The target is an acyl carrier protein from Mycobacteriaceae, a member of the family of small proteins that carry growing acyl chains between enzymes. The site is mostly helical, with a hydrophobic strip of valine, alanine and leucine bordered by largely acidic side chains.

Target sequence: MQTKGEAGSRRPAGYSHMTATDSSASPAVSDGLVSILRDDLELPCQSLSASTRLVDDLGMDSVSFAVGLVTIEEKFGVQLSEEDLITCSTVGDLQSVIDQRSAA

The binder is a 118-residue nanobody, which starts as: QVQLQESGGGLVQPGGSLRLSCIASGRTDSTNVMGWFRQVPGKERTFVSGIELADDEPYYVNSVKGRFTISRDRAKNTVYLQMNSLKPEDTAVYYCAAIGLPGFSTYWGQGTQVTVSS

Here is the predicted structure of the unmutated complex.
């Protein structure tokens, strides 16, 4: 039994921004991700869209970011890595990573 | 690996106080955030409060601001949640979590029951 006894266990790719017609699914932020940011983390967001910036608009700090990732993994049943997240600056970037890991 | 052990839960009347403790042991050098989640039976576990271990910066959800205080003792690798002015809706199993980067790993404690009831 790997060190994944409880929650926090970790644990594939749908679409690509290389497609010319893919505008990163502008209003395609899932209800689940919206709920995490607005209700679970209680971030100060009045209007949430794919272009909303995690730091500059939502004010995420290291705690809210780390907790948000834990909650995303639990709610969506996906496994995330640091590499997945180092380029995320917007809610849309987060949704794209979630979608990629969910497309197994 | 990180092991977490919670303590301090119990039964208390509305308006009362409890102090939860979470002792971390093992390879804690990659842990960046520790915090508390709580779970009511039949519902998802939800975040309550967290603290960044580098600078002790706290974070609270609105429902506990002003009532709960998170803190830690570096020498003991222990995080505390001081819970004051407890309400029946604070009744839950409280879980300690340790979250580390790089590699994004999460470790959980066993949970400690907090019951607020007359």
């Amino acid at each position: 039994m790997q060190t994944k006894g409880e929650a926090g266990s970790r644990r594939p790719a749908g679409y690509s921004h290389m497609t010319a017609t893919d505008s990163s699914a502008s209003p395609a932020v899932s209800d689940g991700l919206v709920s995490i940011l607005r209700d679970d983390l209680e971030l100060p967001c009045q209007s949430l869209s794919a272009s909303t910036r995690l730091v500059d608009d939502l004010g995420m700090d290291s705690v809210s970011f780390a907790v948000g990732l834990v909650t995303i993994e639990e709610k969506f049943g996906v496994q995330l890595s640091e590499e997945d997240l180092i380029t995320c600056s917007t809610v849309g970037d987060l949704q794209s990573v979630i979608d990629q890991r969910s497309a197994a | 690996q990180v092991q977490l052990q919670e303590s301090g839960g119990g039964l208390v009347q509305p308006g009362g106080s409890l102090r939860l403790s979470c002792i971390a042991s093992g390879r804690t050098d990659s842990t960046n955030v520790m915090g508390w989640f709580r779970q009511v039976p039949g519902k998802e576990r939800t975040f309550v409060s967290g603290i960044e271990l580098a600078d002790d910066e706290p974070y609270y959800v609105n429902s506990v601001k002003g009532r709960f205080t998170i803190s830690r003792d570096r020498a003991k690798n222990t995080v505390y949640l001081q819970m004051n002015s407890l309400k029946p809706e604070d009744t839950a199993v409280y879980y300690c979590a340790a979250i580390g980067l790089p590699g994004f790993s999460t470790y959980w404690g066993q949970g400690t029951q907090v019951t607020v009831s007359s």

All structures here are computed, and every verdict on binding comes from evaluating those models, with nothing measured. Residues are numbered sequentially along each chain, without an antibody numbering scheme.

In the starting model, the binder's Val33, Phe37, Phe47, Ile99, Phe104, Thr106 and Trp108 cover the strip, from target Val63 to Val70. The binder's Tyr59 and Asn62 sit at one edge, by target Leu41 and Glu42, while its Glu44 and Arg45 form salt bridges with target Lys75 and Glu74. Each candidate adds mutations to the current lead, initially this design, and is compared with it.

The first candidate, p.Gly103Pro/p.Phe104Tyr, is predicted to bind worse. In the binder's CDR3 loop, Phe104 lies against target Leu69, Val70, Glu73 and Leu80, whereas tyrosine keeps only Leu69 and Glu73. Its hydroxyl may suit this greasy patch poorly, though the proline, which makes no lasting contact, could also contribute.

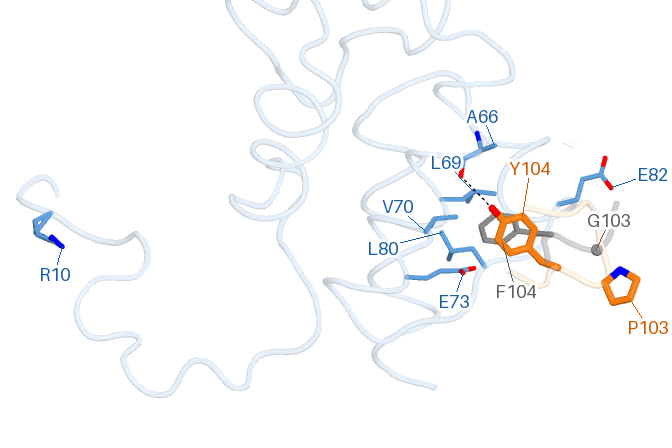
Binder mutations p.Gly103Pro/p.Phe104Tyr near target Leu69, Val70, Glu73 and Leu80, with old side chains gray, new ones orange and target residues blue. The close-ups each come from a single predicted structure, whose polar contacts are dashed; some don't hold up in repeat predictions, and the text doesn't count them.

With p.Gly50Asn/p.Thr106Tyr, predicted affinity is much lower. The binder's Gly50, in CDR2, only grazes target Val63, and its Thr106 rests on target Val70. Both become larger, so crowding is plausible, but the model settles on no reliable arrangement to inspect.

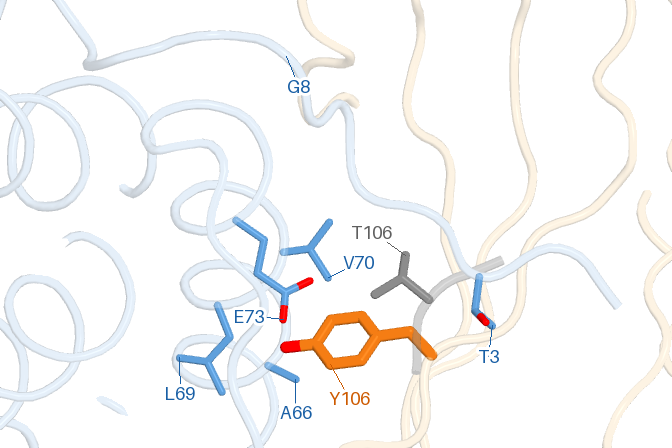
The binder's p.Thr106Tyr with target Ala66, Leu69, Val70 and Glu73.

Predicted binding is about unchanged for p.Gly103Gln/p.Thr106Ile. Isoleucine, branched like threonine, keeps the contact with target Val70, and the glutamine only skims the surface. The binder's Leu101 and Phe104 reach target Glu82 while its Arg45 loses the salt bridge, among other trades that seem to cancel.

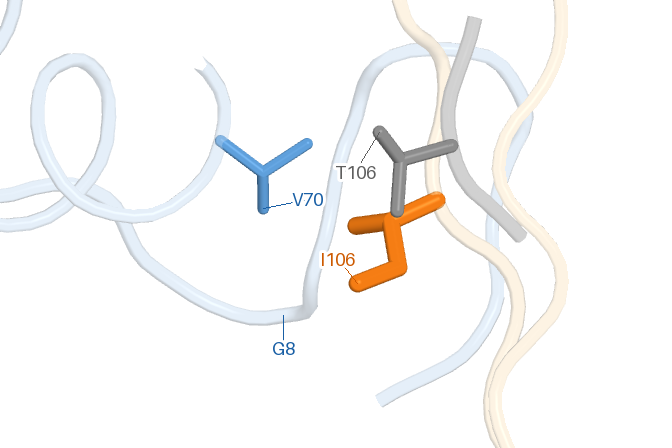
The binder's p.Thr106Ile beside target Val70.

The pair p.Ser105Gly/p.Thr106Leu gives weaker predicted binding. Leucine still meets target Val70, and position 105 has no regular partner before or after. However, the binder's Phe104 comes off target Leu69 and Val70, and the Arg45 salt bridge goes. A more flexible glycine or a differently shaped leucine could be unsettling CDR3.

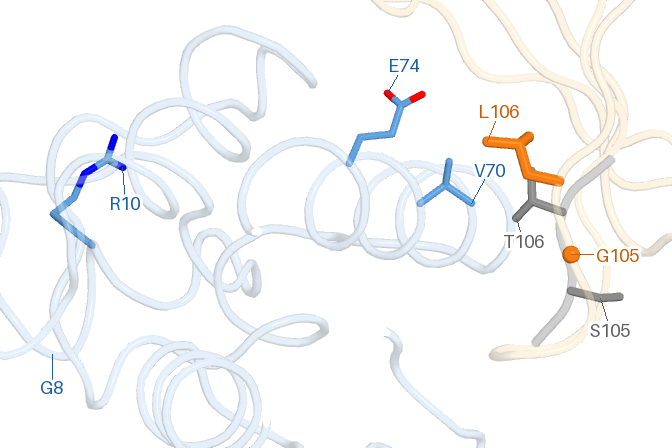
The binder's p.Ser105Gly/p.Thr106Leu near target Val70 and Glu74.

Next, p.Tyr59Pro/p.Ile99Phe is predicted to bind far worse, with no dependable pose. In the current lead, binder Tyr59 hydrogen-bonds to the backbone of target Leu41 and leans on Val63 and Ser64, while binder Ile99 nestles among target Ala66, Val67 and Val70. Proline cannot supply that hydrogen bond, and phenylalanine may be too bulky for the central spot.

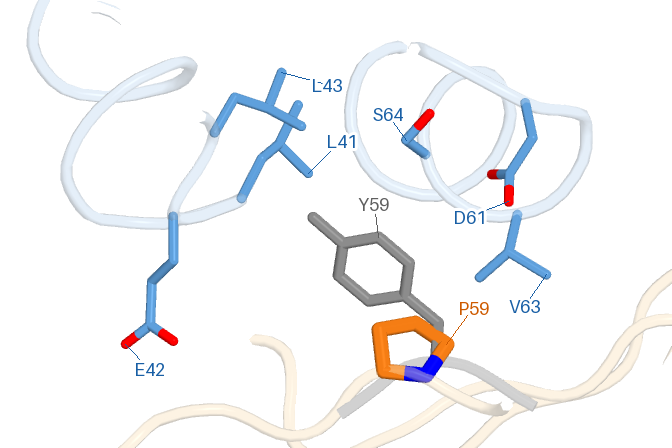
The binder's p.Tyr59Pro with target Leu41, Asp61, Val63 and Ser64.

For p.Ser105Asp/p.Thr106Ser, predicted affinity holds roughly level. The aspartate finds no partner, and the smaller serine hardly reaches target Val70. The binder shifts, giving up much of its Phe104 packing while its Pro102 settles on target Glu82 and Leu85, which may compensate.

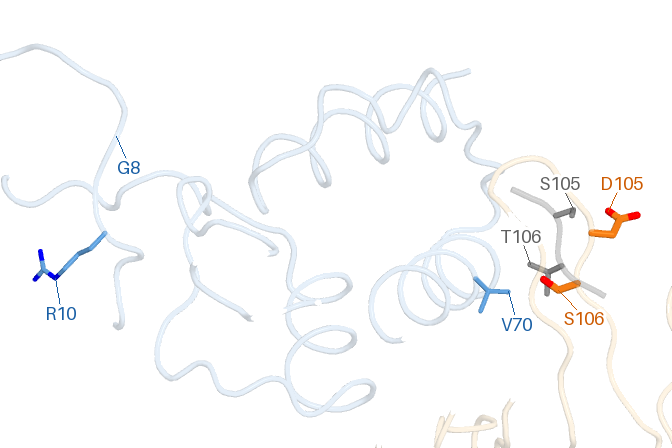
The binder's p.Ser105Asp/p.Thr106Ser near target Val70.

Combining p.Ile99Ser/p.Ser105Lys/p.Thr106Tyr makes predicted binding much weaker and leaves the binder's placement uncertain. Serine is too small and polar to be a likely substitute for isoleucine on the hydrophobic strip. Tyrosine at 106 also features in a second steep drop, although the mutations cannot be separated.

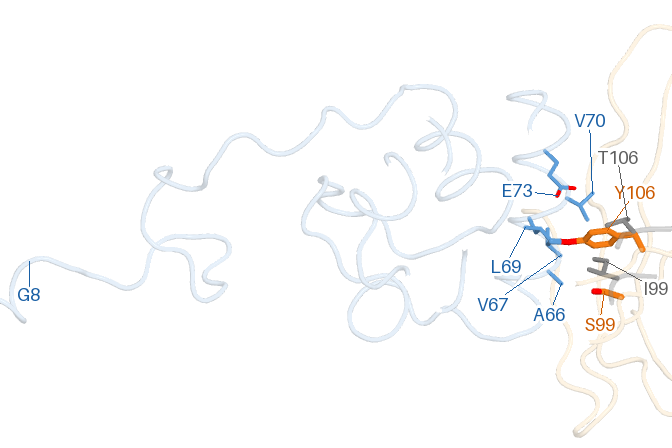
The binder's p.Ile99Ser/p.Thr106Tyr around target Ala66, Val67 and Val70.

Predicted affinity is lower with p.Tyr59Thr/p.Ile99Leu. The short threonine retains target Val63 but loses Ser64 and the hydrogen bond to Leu41. Leucine holds target Ala66 and Val67 but misses Val70, and the binder's Phe104 loosens too, suggesting that shape matters as well as hydrophobicity.

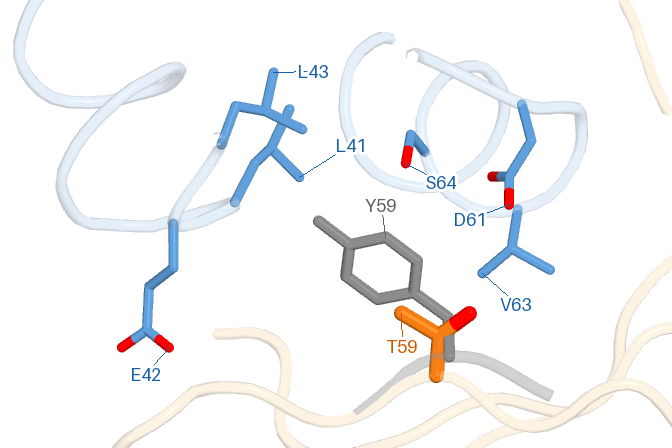
The binder's p.Tyr59Thr near target Leu41, Val63 and Ser64.

The candidate p.Glu52Lys/p.Phe104Tyr is predicted to bind much worse, and no trustworthy complex emerges. Binder Glu52, in CDR2, hydrogen-bonds to target Ser62, and lysine replaces that acceptor with a donor of opposite charge. The tyrosine shares the suspicion, but adding positive charge evidently is not enough on this acidic target.

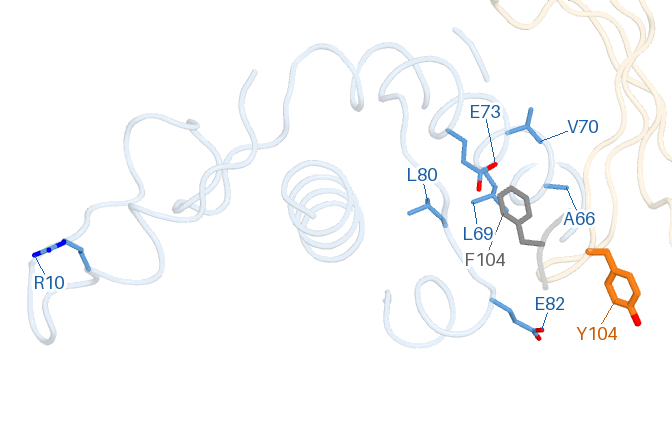
The binder's p.Phe104Tyr with target Leu69, Val70, Glu73 and Leu80.

With p.Gly50Arg/p.Ser105Pro, predicted binding is far weaker, again without a credible pose. Arginine puts a long, charged chain where glycine lies close to target Val63, probably with little room. Proline at 105 replaces no steady contact but could distort CDR3.

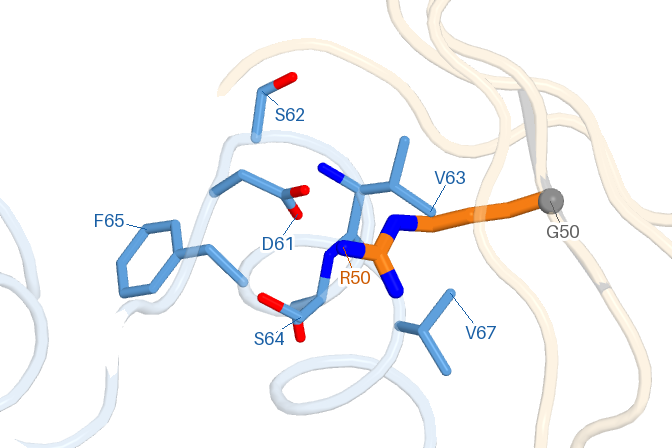
The binder's p.Gly50Arg, laid onto the earlier design's pose, near target Ser62, Val63 and Val67.

Swapping in p.Tyr59Lys/p.Ser105Tyr leaves predicted affinity about the same. Lysine's long chain preserves the packing on target Val63 and Ser64, and a hydrogen bond to Ser64 replaces the one to Leu41. Tyr105 stays clear of the target. Position 59 apparently does not need a ring.

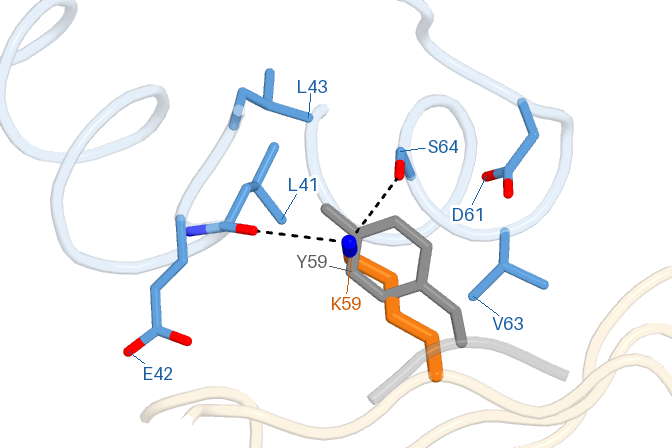
The binder's p.Tyr59Lys beside target Leu41, Val63 and Ser64.

Predicted affinity is far lower for p.Gly50Ser/p.Ile99Phe, whose docking remains unresolved. The binder gains bulk both beside target Val63 and over Ala66, Val67 and Val70. Both positions have figured in large drops already, and either could be too tight for the new side chain.

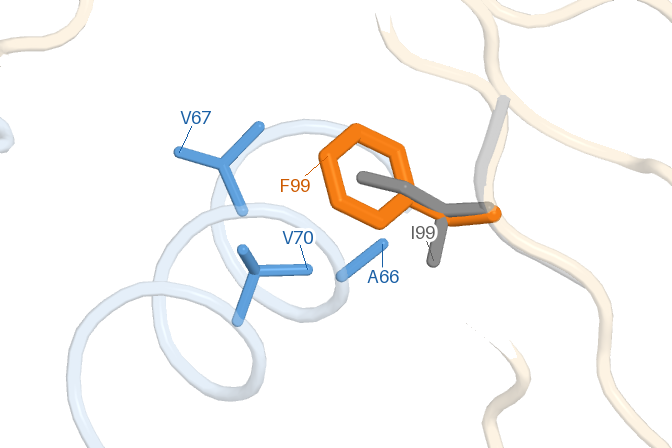
The binder's p.Ile99Phe, laid onto the earlier design's pose, with target Ala66, Val67 and Val70.

The combination p.Tyr59His/p.Ile99Leu is predicted to bind worse. Histidine keeps only target Val63, perhaps for lack of reach. Leucine this time retains all of isoleucine's partners, but the pose shifts and binder Phe104 leaves target Leu69, Val70 and Glu73.

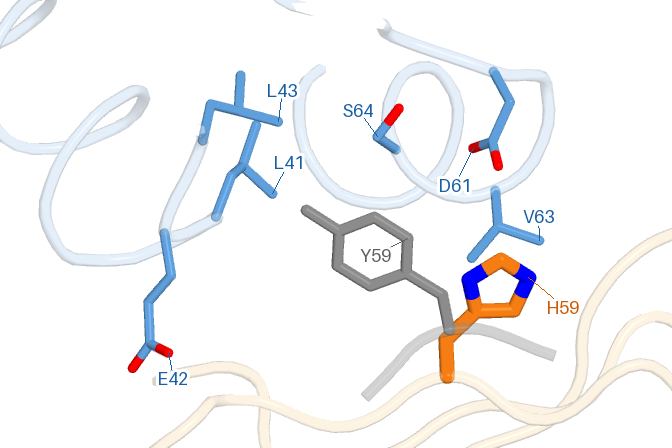
The binder's p.Tyr59His near target Leu41, Val63 and Ser64.

For p.Tyr59His/p.Phe104Trp, predicted binding is weaker. Histidine finds a hydrogen bond to target Asp61 but gives up Leu41 and Ser64. Tryptophan keeps target Leu69 while trading Val70, Glu73 and Leu80 for Ala66 and Glu82, and binder Ile99 slips off target Val67. The bigger ring seems to fit the patch less well.

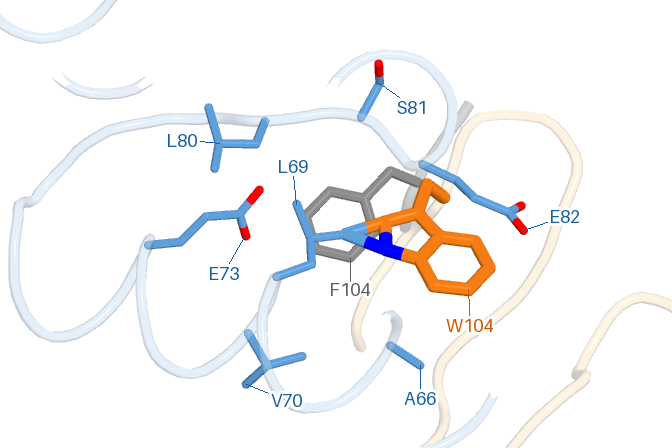
The binder's p.Phe104Trp among target Ala66, Leu69, Val70, Leu80 and Glu82.

With p.Thr31Ile/p.Glu57Asp, predicted affinity is higher, and this becomes the current lead. The contacts offer little explanation. Binder position 31, in CDR1, has no steady partner either way, and Asp57, in CDR2, lies near the like charge of target Asp61, which is normally unfavorable. The one visible gain is binder Pro102 resting on target Glu82.

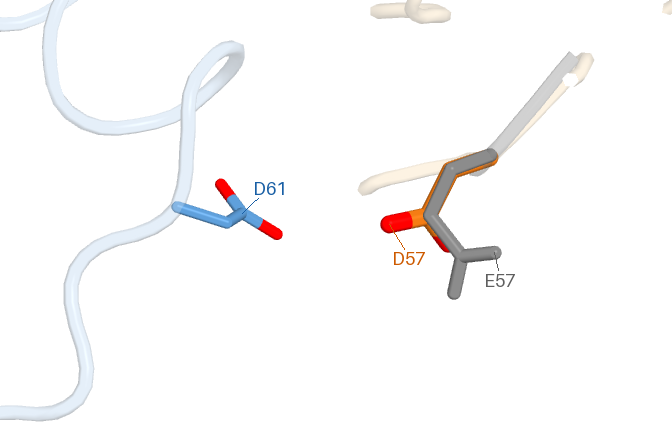
The binder's p.Glu57Asp next to target Asp61.

Added to that design, p.Met34Val/p.Gly100Gln/p.Pro102Ser is predicted to bind better and takes over as the current lead. Binder positions 34 and 100 have no lasting target contact, and Ser102 touches target Glu82 more lightly than proline does. The backbone of binder Gly103 now hydrogen-bonds to that glutamate, and binder Glu52 packs against target Ser62. The benefit may therefore come indirectly, through loop shape.

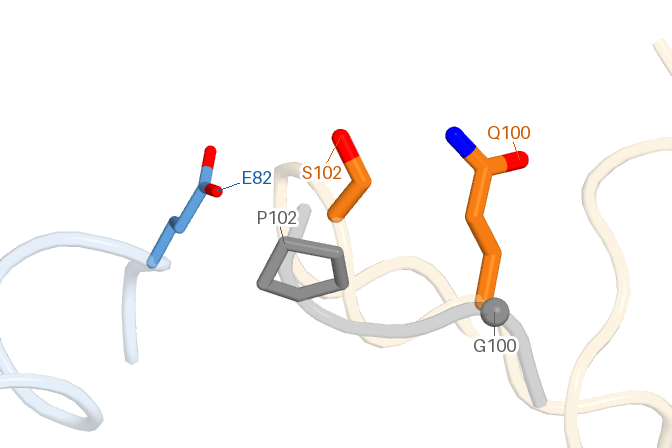
The binder's p.Gly100Gln/p.Pro102Ser near target Glu82.

Then p.Tyr59Arg/p.Gly103Pro gives stronger predicted binding and is carried forward as well. Arginine gives up the hydrogen bond to target Leu41, but keeps the packing on Val63 and Ser64 and forms a salt bridge with Asp61. Proline removes the backbone hydrogen bond to target Glu82, and binder Ser102 makes one instead. The salt bridge is an appealing explanation, though arginine is not tested alone. Proline at 103, seen earlier alongside p.Phe104Tyr, is clearly tolerated here.

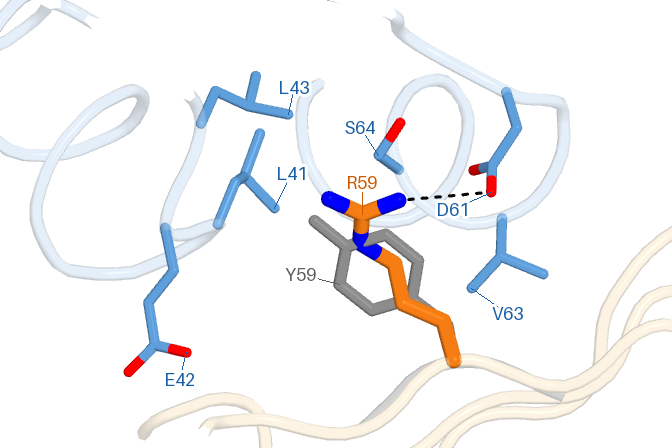
The binder's p.Tyr59Arg with target Asp61, Val63 and Ser64.

On that current lead, p.Val33Phe/p.Gly50Tyr is predicted to bind far worse. Binder Val33 touches target Val63 and Ala66, whereas phenylalanine keeps only Val63. Tyr50 does reach target Val63 and Val67, but binder Phe37 loses Val67 and binder Glu52 stops packing against target Ser62. The new rings seem to displace existing contacts.

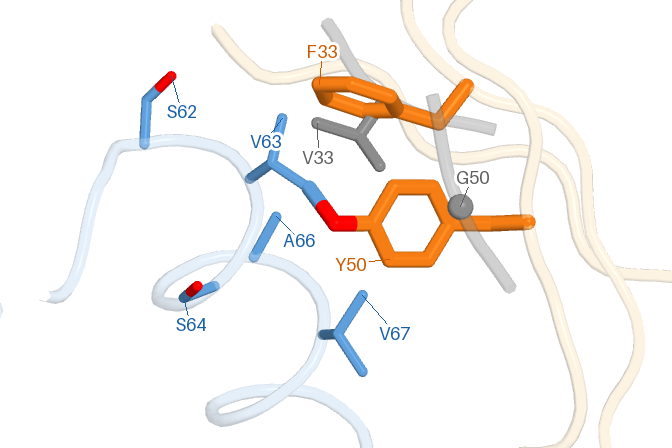
The binder's p.Val33Phe/p.Gly50Tyr by target Ser62, Val63, Ala66 and Val67.

The best design overall thus carries p.Thr31Ile/p.Met34Val/p.Glu57Asp/p.Tyr59Arg/p.Gly100Gln/p.Pro102Ser/p.Gly103Pro. Its interface is modelled with confidence, and its predicted affinity is much higher than the starting design's.

Its sequence is: QVQLQESGGGLVQPGGSLRLSCIASGRTDSINVVGWFRQVPGKERTFVSGIELADDDPRYVNSVKGRFTISRDRAKNTVYLQMNSLKPEDTAVYYCAAIQLSPFSTYWGQGTQVTVSS

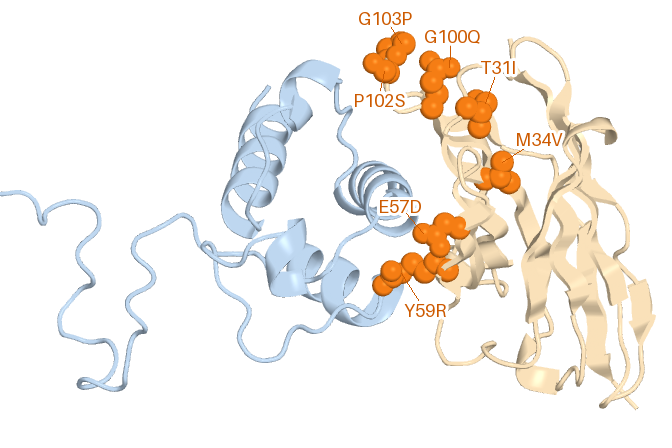
The whole final complex, with the target pale blue, the binder pale orange and side chains that differ from the start as orange spheres.

The predictions favor a binder that keeps a close hydrophobic fit over target Val63, Ala66, Val67, Leu69 and Val70. On the binder, that means branched Val33 and Ile99, phenylalanine at 104, a modest side chain such as threonine at 106, and the framework's Phe37, Phe47 and Trp108. Around the rim they favor polar partners: a long, positive Arg59 for target Asp61, Ser102 for target Glu82, Asn62 for target Glu42 and Arg45 for target Glu74, with Glu52 kept beside target Ser62.

They argue against extra bulk in the middle. Every candidate that replaces binder Gly50 or Ile99, enlarges Phe104 or puts tyrosine at 106 is predicted to bind worse, as is every one with a shorter side chain at 59. Because mutations always come in groups, these are patterns across candidates, and no single substitution is proven responsible.